Shaping a nanobody against a Nocardioides fibronectin type III domain protein

A phenylalanine on a β-strand, flanked in sequence by two aspartates, marked one side of the binding site on the target, a fibronectin type III domain-containing protein from Nocardioides. Other strands offered backbone groups, hydrophobic side chains and an arginine. All structures and binding outcomes described here were computed, not measured.

Target sequence: MNSLKKAALGAGVTLMAAGGSLFAVPAAHAAPAPVGSVVANRTEPGVCTVRWTYGPTDVFFDLKETDLYTGEVRNAVYAGTVRRAVFTFRNGTHRFRYAVRVSKGGEVSTWKSDICEKA

Starting nanobody: QVQLVESGGGLVQPGGSLRLSCVDSRSISKIYNANWYRQAPGKERELVAALASGRRTRYADSVKGRFTISRDNAKNTVYLQMRDLKPEDTAVYYCNLVTRFSTRLDPWGQGTQVTVSS

Here is the predicted structure of the unmutated complex.
């Protein structure tokens, strides 16, 4: 069970005088934490299985596939309950990088990635 | 096998509205999320909207407040309601449904053309 910690106070404190009172309003929203790991395995010729670890489910995941031979990029979006994706491709000799990041509330995490290789 | 059919596109003036539909002609198994993407000529395909099974939504910044993604489970249909359309919304729109079995990025369907011009 993970308790949410209060965000650290940001540098942008705004002071307002109303009826002779002052109050500080901290404004800080942290990007969501990145996924714990990303593992991409070539589970059979022309097939990569990508798995990642993450606790919360109230997010979306962005996935970026890069064909390391051609440089072509494909993108996908998954609900926060998804932890696995399976990809097929015609060029069984190409290597692919799969990167996953977390999206929540307009903020994104850093990417984590793995190259799809035989385990 | 899953066959997705997008429909509802057309020619509309700026400020107009359209509702796109995405229908799976077969039984839909458990859906993790549904997505709408669009691709304008010479541009990469971009996410427009996503809807997770728990009603969580995500929109591209350029369409927030104007587009609404929704699902009618009784009709096995996902909708994209587009309001206040602008010329920059002109594109072919594609849907996809993410299930535990259907995670491929290819092939996309033919999509449905939306053209916004005066």
């Amino acid at each position: 069970m993970n308790s949410l910690k209060k965000a650290a106070l940001g540098a942008g404190v705004t002071l307002m005088a109303a009826g002779g009172s002052l109050f500080a309003v901290p404004a800080a929203h942290a990007a969501p934490a990145p996924v714990g790991s990303v593992v991409a395995n070539r589970t059979e010729p022309g097939v990569c299985t990508v798995r990642w670890t993450y606790g919360p489910t109230d997010v979306f995941f962005d996935l970026k596939e890069t064909d390391l031979y051609t440089g072509e990029v494909r993108n996908a979006v998954y609900a926060g309950t998804v932890r696995r994706a399976v990809f097929t491709f015609r060029n069984g000799t190409h290597r692919f990088r799969y990167a996953v990041r977390v999206s929540k509330g307009g903020e994104v995490s850093t990417w984590k990635s793995d190259i799809c290789e035989k385990a | 096998q899953v066959q997705l059919v997008e429909s509802g596109g057309g020619l509309v003036q700026p400020g107009g509205s359209l509702r796109l539909s995405c229908v799976d002609s077969r039984s839909i198994s458990k859906i993790y999320n549904a997505n709408w993407y669009r691709q304008a000529p010479g541009k990469e395909r971009e996410l427009v909207a996503a809807l997770a099974s728990g009603r969580r939504t995500r929109y591209a910044d350029s369409v927030k407040g104007r587009f609404t993604i929704s699902r009618d489970n009784a009709k096995n249909t996902v909708y994209l309601q587009m309001r206040d359309l602008k010329p920059e919304d002109t594109a072919v729109y594609y849907c996809n449904l993410v299930t535990r079995f259907s995670t491929r990025l290819d092939p996309w369907g033919q999509g449905t053309q939306v053209t916004v011009s005066s």

In the starting model, the binder's CDR2 gathered around that phenylalanine, target Phe60. CDR1 and the framework met target Val77 to Ala79, while CDR3 reached target Arg74 and Ala85 to Thr88. Each set of mutations was made in the best nanobody so far, called the working design.

Design 1, Thr57→Ala + Arg58→Lys + Asp106→Ile, ranked far worse than the start. In CDR2, Thr57 had grazed target Phe60, while Arg58 had rested on that ring and paired with target Asp62. Asp106 in CDR3 had formed a salt bridge with target Arg74, which isoleucine cannot do. That loss was a plausible cause, but the variant had no reliable pose to examine.

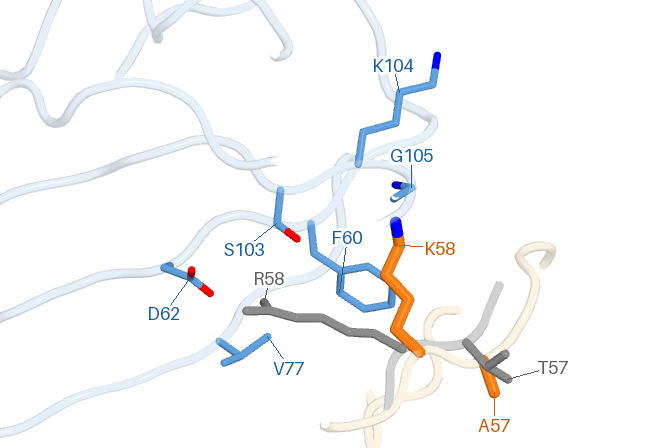
Arg58→Lys + Thr57→Ala laid onto the earlier pose, with old side chains gray, new ones orange, and target residues including Phe60 and Asp62 blue. These views use one predicted model apiece and draw its polar contacts as dashes; a bond that most other predictions lack is treated as absent in the text.

Design 2, Asn33→Gln + Val98→Ile + Leu105→Pro, was a poorer predicted binder. Gln33 in CDR1 kept the hydrogen bonds to the backbone of target Val77 and Ala79, and Ile98 in CDR3 still met target Tyr78. Further along CDR3, Leu105 had covered target Glu65, Arg74, Ala76 and Phe87, whereas proline reached only Phe87, probably the main cost. Elsewhere, binder Tyr32 left target Val82, and binder Arg45 gained a hydrogen bond to the backbone of target Asn75.

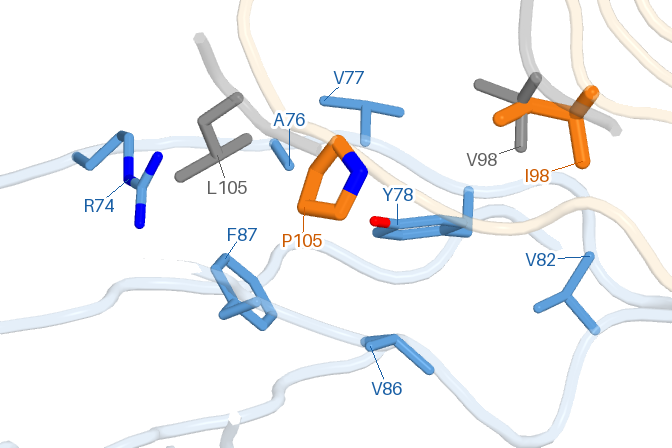
Leu105→Pro + Val98→Ile beside target Arg74, Ala76, Tyr78 and Phe87.

Asn35→Tyr + Asp106→Glu, design 3, was predicted to be strongly deleterious and gave no dependable pose. Asn35 in CDR1 had hydrogen-bonded to the backbone of target Val77, where a bulky ring may not have fitted. Glutamate kept the charge facing target Arg74, but its extra length could also have mattered.

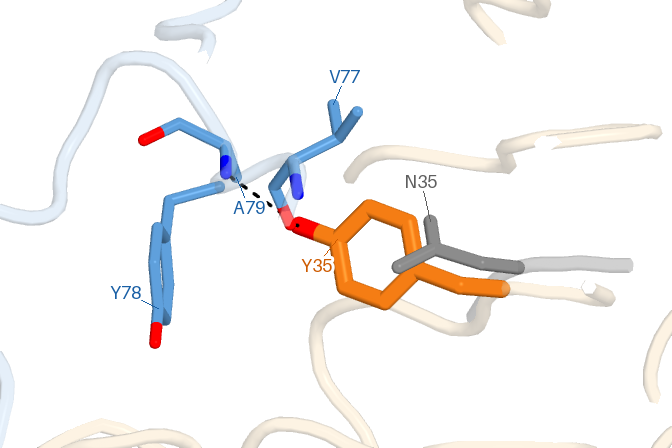
Asn35→Tyr near target Val77, Tyr78 and Ala79.

With Arg58→Gln + Leu105→Ile + Asp106→Asn in design 4, predicted binding was greatly reduced. The amides removed the charges that had paired with target Asp62 and Arg74, and isoleucine reshaped the side chain next to target Phe87. Lost salt bridges were a reasonable explanation, although the complex could not be modelled with confidence.

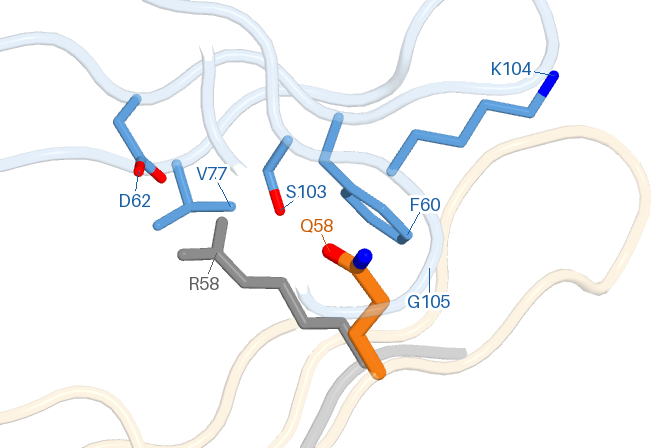
Arg58→Gln superimposed on the earlier pose, near target Phe60 and Asp62.

Design 5, Arg104→Lys + Leu105→Met, was predicted to be about neutral and was not kept. In CDR3, the hydrogen bond from Arg104 to target Thr88 gave way to glancing contacts. Methionine lay against target Arg74, Asn75, Ala76 and Phe87, and framework Tyr37 gained contact with target Ala76. One flexible hydrophobic side chain apparently stood in for another.

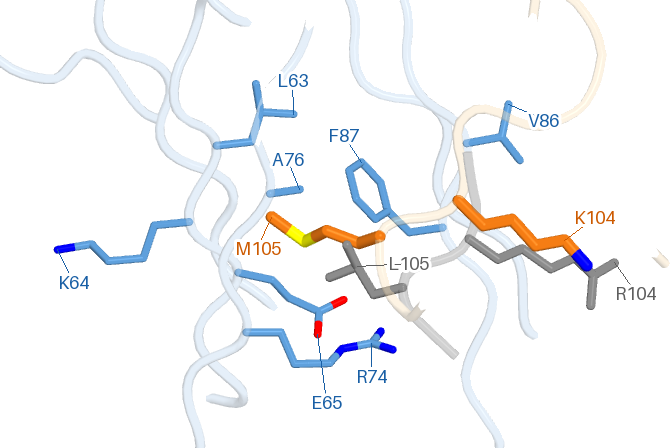
Leu105→Met + Arg104→Lys with target Arg74, Ala76, Val86 and Phe87.

Design 6, Arg58→Lys + Leu105→Tyr, ranked better and became the working design. Lys58 preserved the contacts with target Phe60 and Asp62, added a hydrogen bond to target Ser103, and shed arginine's close approach to the like-charged target Arg101. Tyr105 lay along target Arg74 to Ala76 and Phe87, hydrogen-bonded to the Asn75 backbone, and paired its main chain with that of target Val86. Binder Thr103 also paired with Val86, and binder Asp106 reached the backbone of target Thr88. Reduced repulsion, a better seated CDR3, or both could have been responsible.

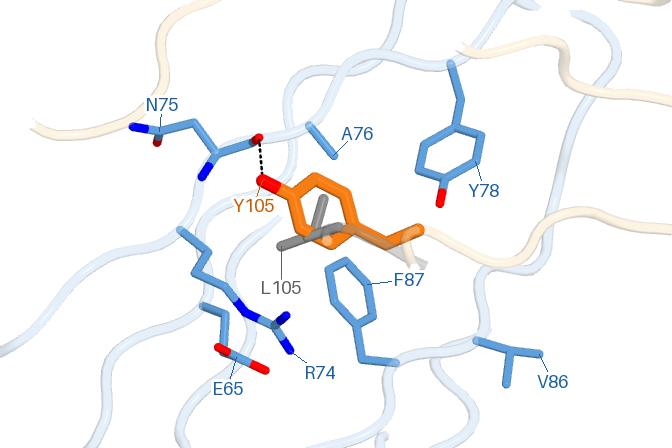
Leu105→Tyr among target Arg74, Asn75, Ala76, Val86 and Phe87.

In design 7, Arg104→Leu + Asp106→His was predicted to impair binding. Arg104 had leaned on target Val86, which leucine only brushed. His106 made no lasting contact, giving up the salt bridge to target Arg74 and the hydrogen bonds to target Thr88, which seemed the heavier loss.

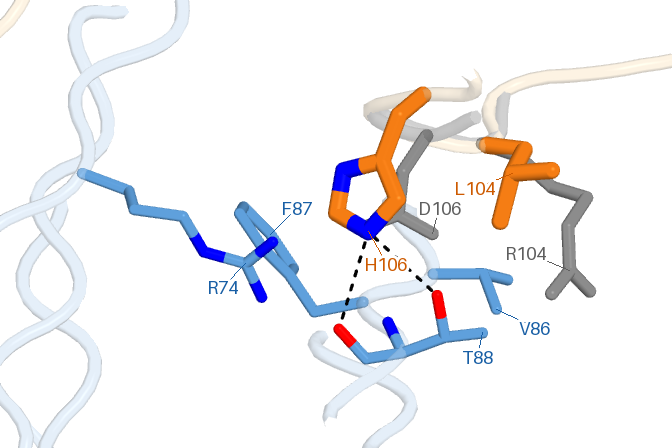
Arg104→Leu + Asp106→His near target Arg74, Val86 and Thr88.

Arg55→Gly + Arg100→Ala + Ser102→Asp left predicted binding essentially unchanged in design 8, which was set aside. Position 55 in CDR2 and positions 100 and 102 in CDR3 had no persistent target contact before or after, which may explain why a sizeable shift in charge was tolerated.

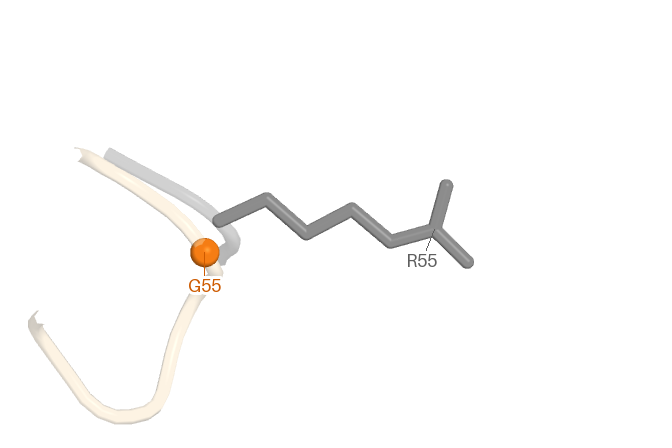
Arg55→Gly, with no target residue close enough to be drawn.

Design 9, Asn33→Phe + Arg56→Leu, was a much poorer predicted binder, with no trustworthy pose. Asn33 had hydrogen-bonded to the backbone of target Ala79, and Arg56 in CDR2 to that of target Asp58 while lying against Phe60. Neither hydrophobic side chain could supply such a bond, so polar target groups may have been left without partners.

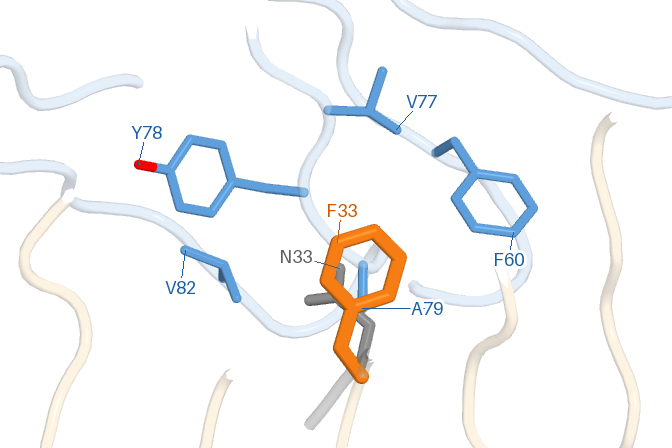
Asn33→Phe beside target Val77, Tyr78 and Ala79.

Design 10 combined Lys58→Arg + Val98→Ile + Tyr105→Pro and ranked far worse. Its placement was uncertain, but proline lacks both the aromatic ring that had covered target Arg74 to Ala76 and a backbone NH for strand pairing near target Val86. It was a likelier culprit than the conservative changes facing target Asp62 and Tyr78, in keeping with design 2.

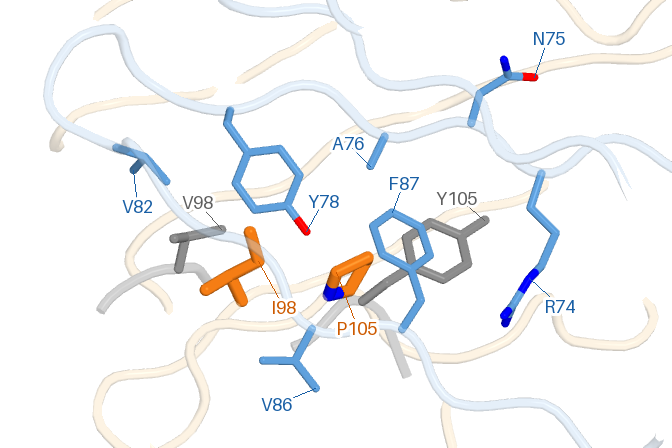
Tyr105→Pro + Val98→Ile with target Asn75, Tyr78, Val86 and Phe87.

Thr103→Trp + Arg104→Tyr, design 11, was predicted to be deleterious. In CDR3, Thr103 had touched target Val82 and made hydrogen bonds with target Tyr78 and the backbone of Arg84 and Val86. Tryptophan merely rested on Val86, while Tyr104 skimmed target Thr88 and binder Asp106 lost its hold on that threonine. The large rings seemed to have dislodged the loop from the strand.

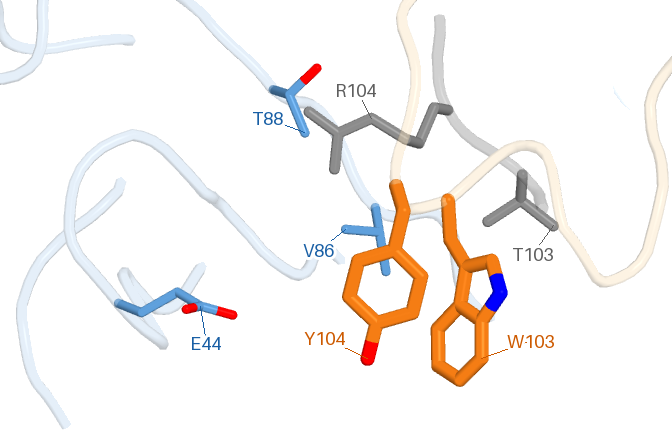
Thr103→Trp + Arg104→Tyr near target Val86 and Thr88, with the old binder laid onto the new pose.

For design 12, Arg56→Gly + Val98→Gly, predicted binding was sharply reduced. Position 56 lost target Asp58 and Phe60, and position 98 lost target Tyr78. CDR1 also gave up contacts with target Tyr78, Ala79 and Val82, and new contacts from binder Ala52, Arg55 and Arg100 did not appear to compensate. The glycines probably left gaps over the target's aromatic rings and loosened the loops.

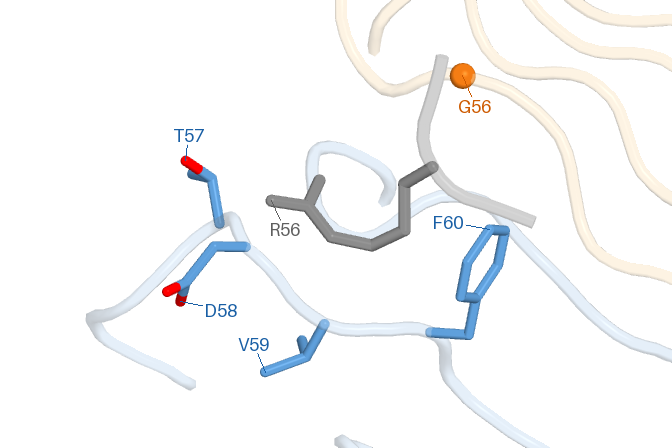
Arg56→Gly beside target Asp58, Val59 and Phe60.

Design 13, Asn33→Asp + Asn35→Met + Tyr105→Glu, was predicted to impair binding severely, and no reliable complex emerged. The asparagines had bonded to the backbone of target Ala79 and Val77, and neither replacement side chain could donate a hydrogen bond. Glutamate may also have been ill suited to the hydrophobic surface of target Ala76 and Phe87.

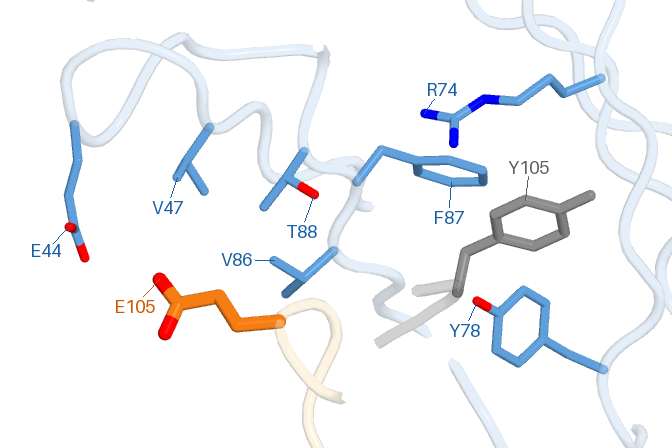
Tyr105→Glu placed on the earlier pose, near target Arg74, Tyr78 and Phe87.

Design 14, Asn33→Gln + Val98→Ile + Arg100→Ala, was a better predicted binder and became the working design. Gln33 bonded to the backbone of target Val77 as well as Ala79, although binder Asn35 lost its own bond to Val77. Ile98 kept a slightly larger side chain on target Tyr78, the backbone of binder Tyr105 gained a hydrogen bond to that residue, and Ala100 lightly touched target Arg84. No mutation was isolated, but the reappearance of Gln33 and Ile98 strengthened the suspicion that proline had harmed design 2.

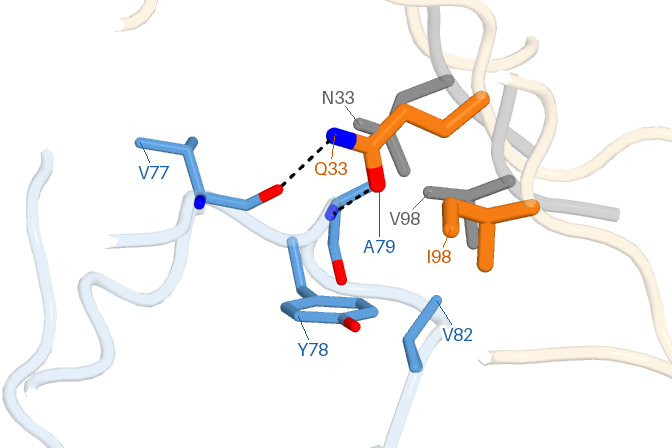
Asn33→Gln + Val98→Ile against target Val77, Tyr78 and Ala79.

Asn35→Met + Arg56→Tyr + Lys58→Tyr, design 15, ranked far worse and could not be placed with confidence. Asn35 by then made only marginal contact with target Val77, whereas Arg56 and Lys58 lay on target Phe60 beside Asp58 and Asp62. Tyrosines might have suited the ring, but they removed the positive charges that matched its acidic neighbours.

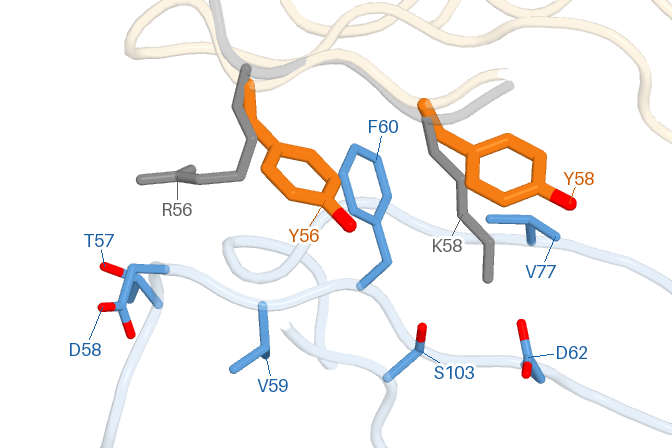
Arg56→Tyr + Lys58→Tyr overlaid on the earlier pose, with target Asp58, Phe60 and Asp62.

In design 16, Gln33→Asp + Arg56→Leu + Asp106→Tyr was predicted to be highly deleterious. It removed the amide bonded to target Val77 and Ala79, the arginine over target Asp58 and Phe60, and the carboxylate paired with target Arg74. Without a credible pose, the damage could not be apportioned.

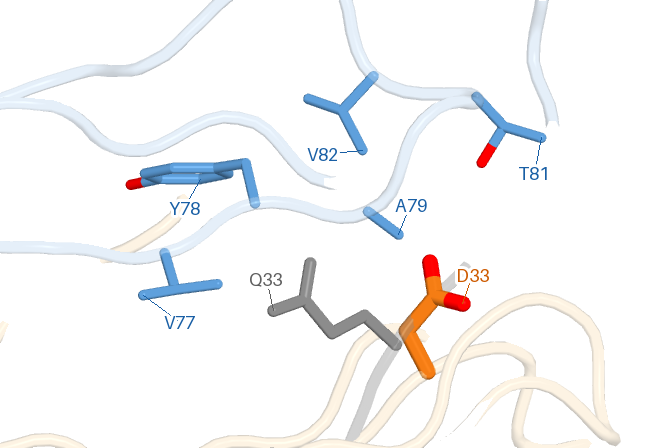
Gln33→Asp set onto the earlier pose, near target Val77, Tyr78 and Ala79.

With Tyr32→Val + Arg55→Gly + Ser102→Asp in design 17, predicted binding was improved, and all three were carried forward. Tyr32 in CDR1 had rested on target Val82, whereas valine only grazed target Ala79, Thr81 and Val82. Positions 55 and 102 still made no stable contact. Their mutations had been part of the neutral design 8, which hinted at a role for Val32, but the backgrounds differed and the contacts did not explain the gain.

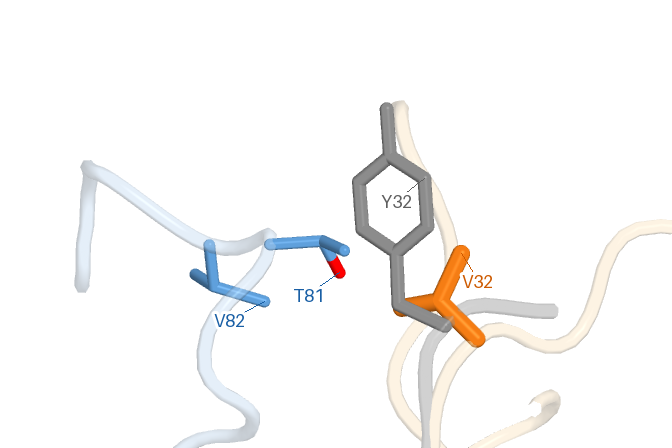
Tyr32→Val beside target Thr81 and Val82.

Design 18, Thr57→Val + Arg104→Ser + Tyr105→Asp, was a far poorer predicted binder and lacked a dependable pose. Thr57 had scarcely met target Phe60, and Arg104 had lain on target Val86. The most suspect change was at position 105, where a short, charged side chain replaced the ring spanning target Arg74 to Ala76 and Phe87.

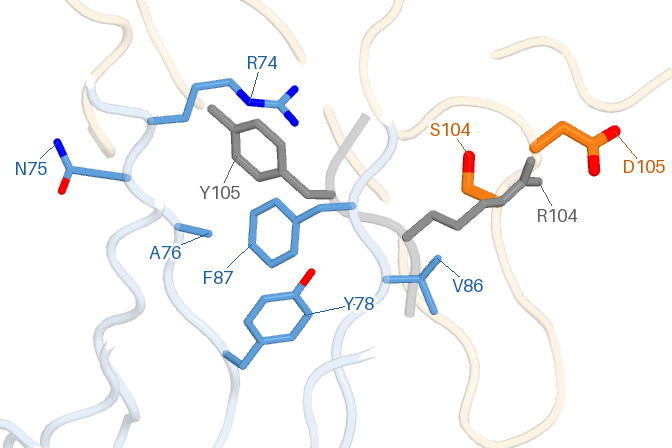
Tyr105→Asp + Arg104→Ser laid onto the earlier pose, near target Arg74, Ala76, Val86 and Phe87.

Design 17 was the best overall and ranked far better than the start. It carried Tyr32→Val + Asn33→Gln + Arg55→Gly + Arg58→Lys + Val98→Ile + Arg100→Ala + Ser102→Asp + Leu105→Tyr.

Final nanobody: QVQLVESGGGLVQPGGSLRLSCVDSRSISKIVQANWYRQAPGKERELVAALASGGRTKYADSVKGRFTISRDNAKNTVYLQMRDLKPEDTAVYYCNLITAFDTRYDPWGQGTQVTVSS

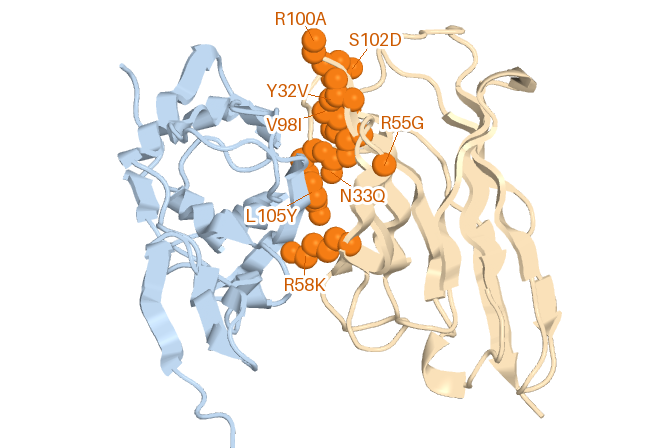
The whole final complex, with the target pale blue, the binder pale orange and side chains that differ from the start as orange spheres.

The predictions favored a binder that covered the target's aromatic rings while satisfying the charges and backbone groups around them. At target Phe60, this meant long, positive side chains, with binder Arg56 beside target Asp58 and binder Lys58 paired with target Asp62. Along target Val77 to Ala79, it meant amides at binder positions 33 and 35 and a branched hydrophobic residue at 98, supported by framework Tyr37 and Leu47. In CDR3, the preferred arrangement was a compact Thr103 paired with target Val86, a large uncharged residue at 105 over target Ala76 and Phe87, tyrosine in the best designs, and Asp106 linking target Arg74 and Thr88.

Binder positions 55, 100 and 102 tolerated change. Although mutations were always assessed in groups, the predictions argued against proline or an acid at 105, large rings at 103 and 104, aspartate or phenylalanine at 33, bulkier residues at 35, glycine at 98, loss of positive charge at 56 or 58, and every replacement tried for Asp106.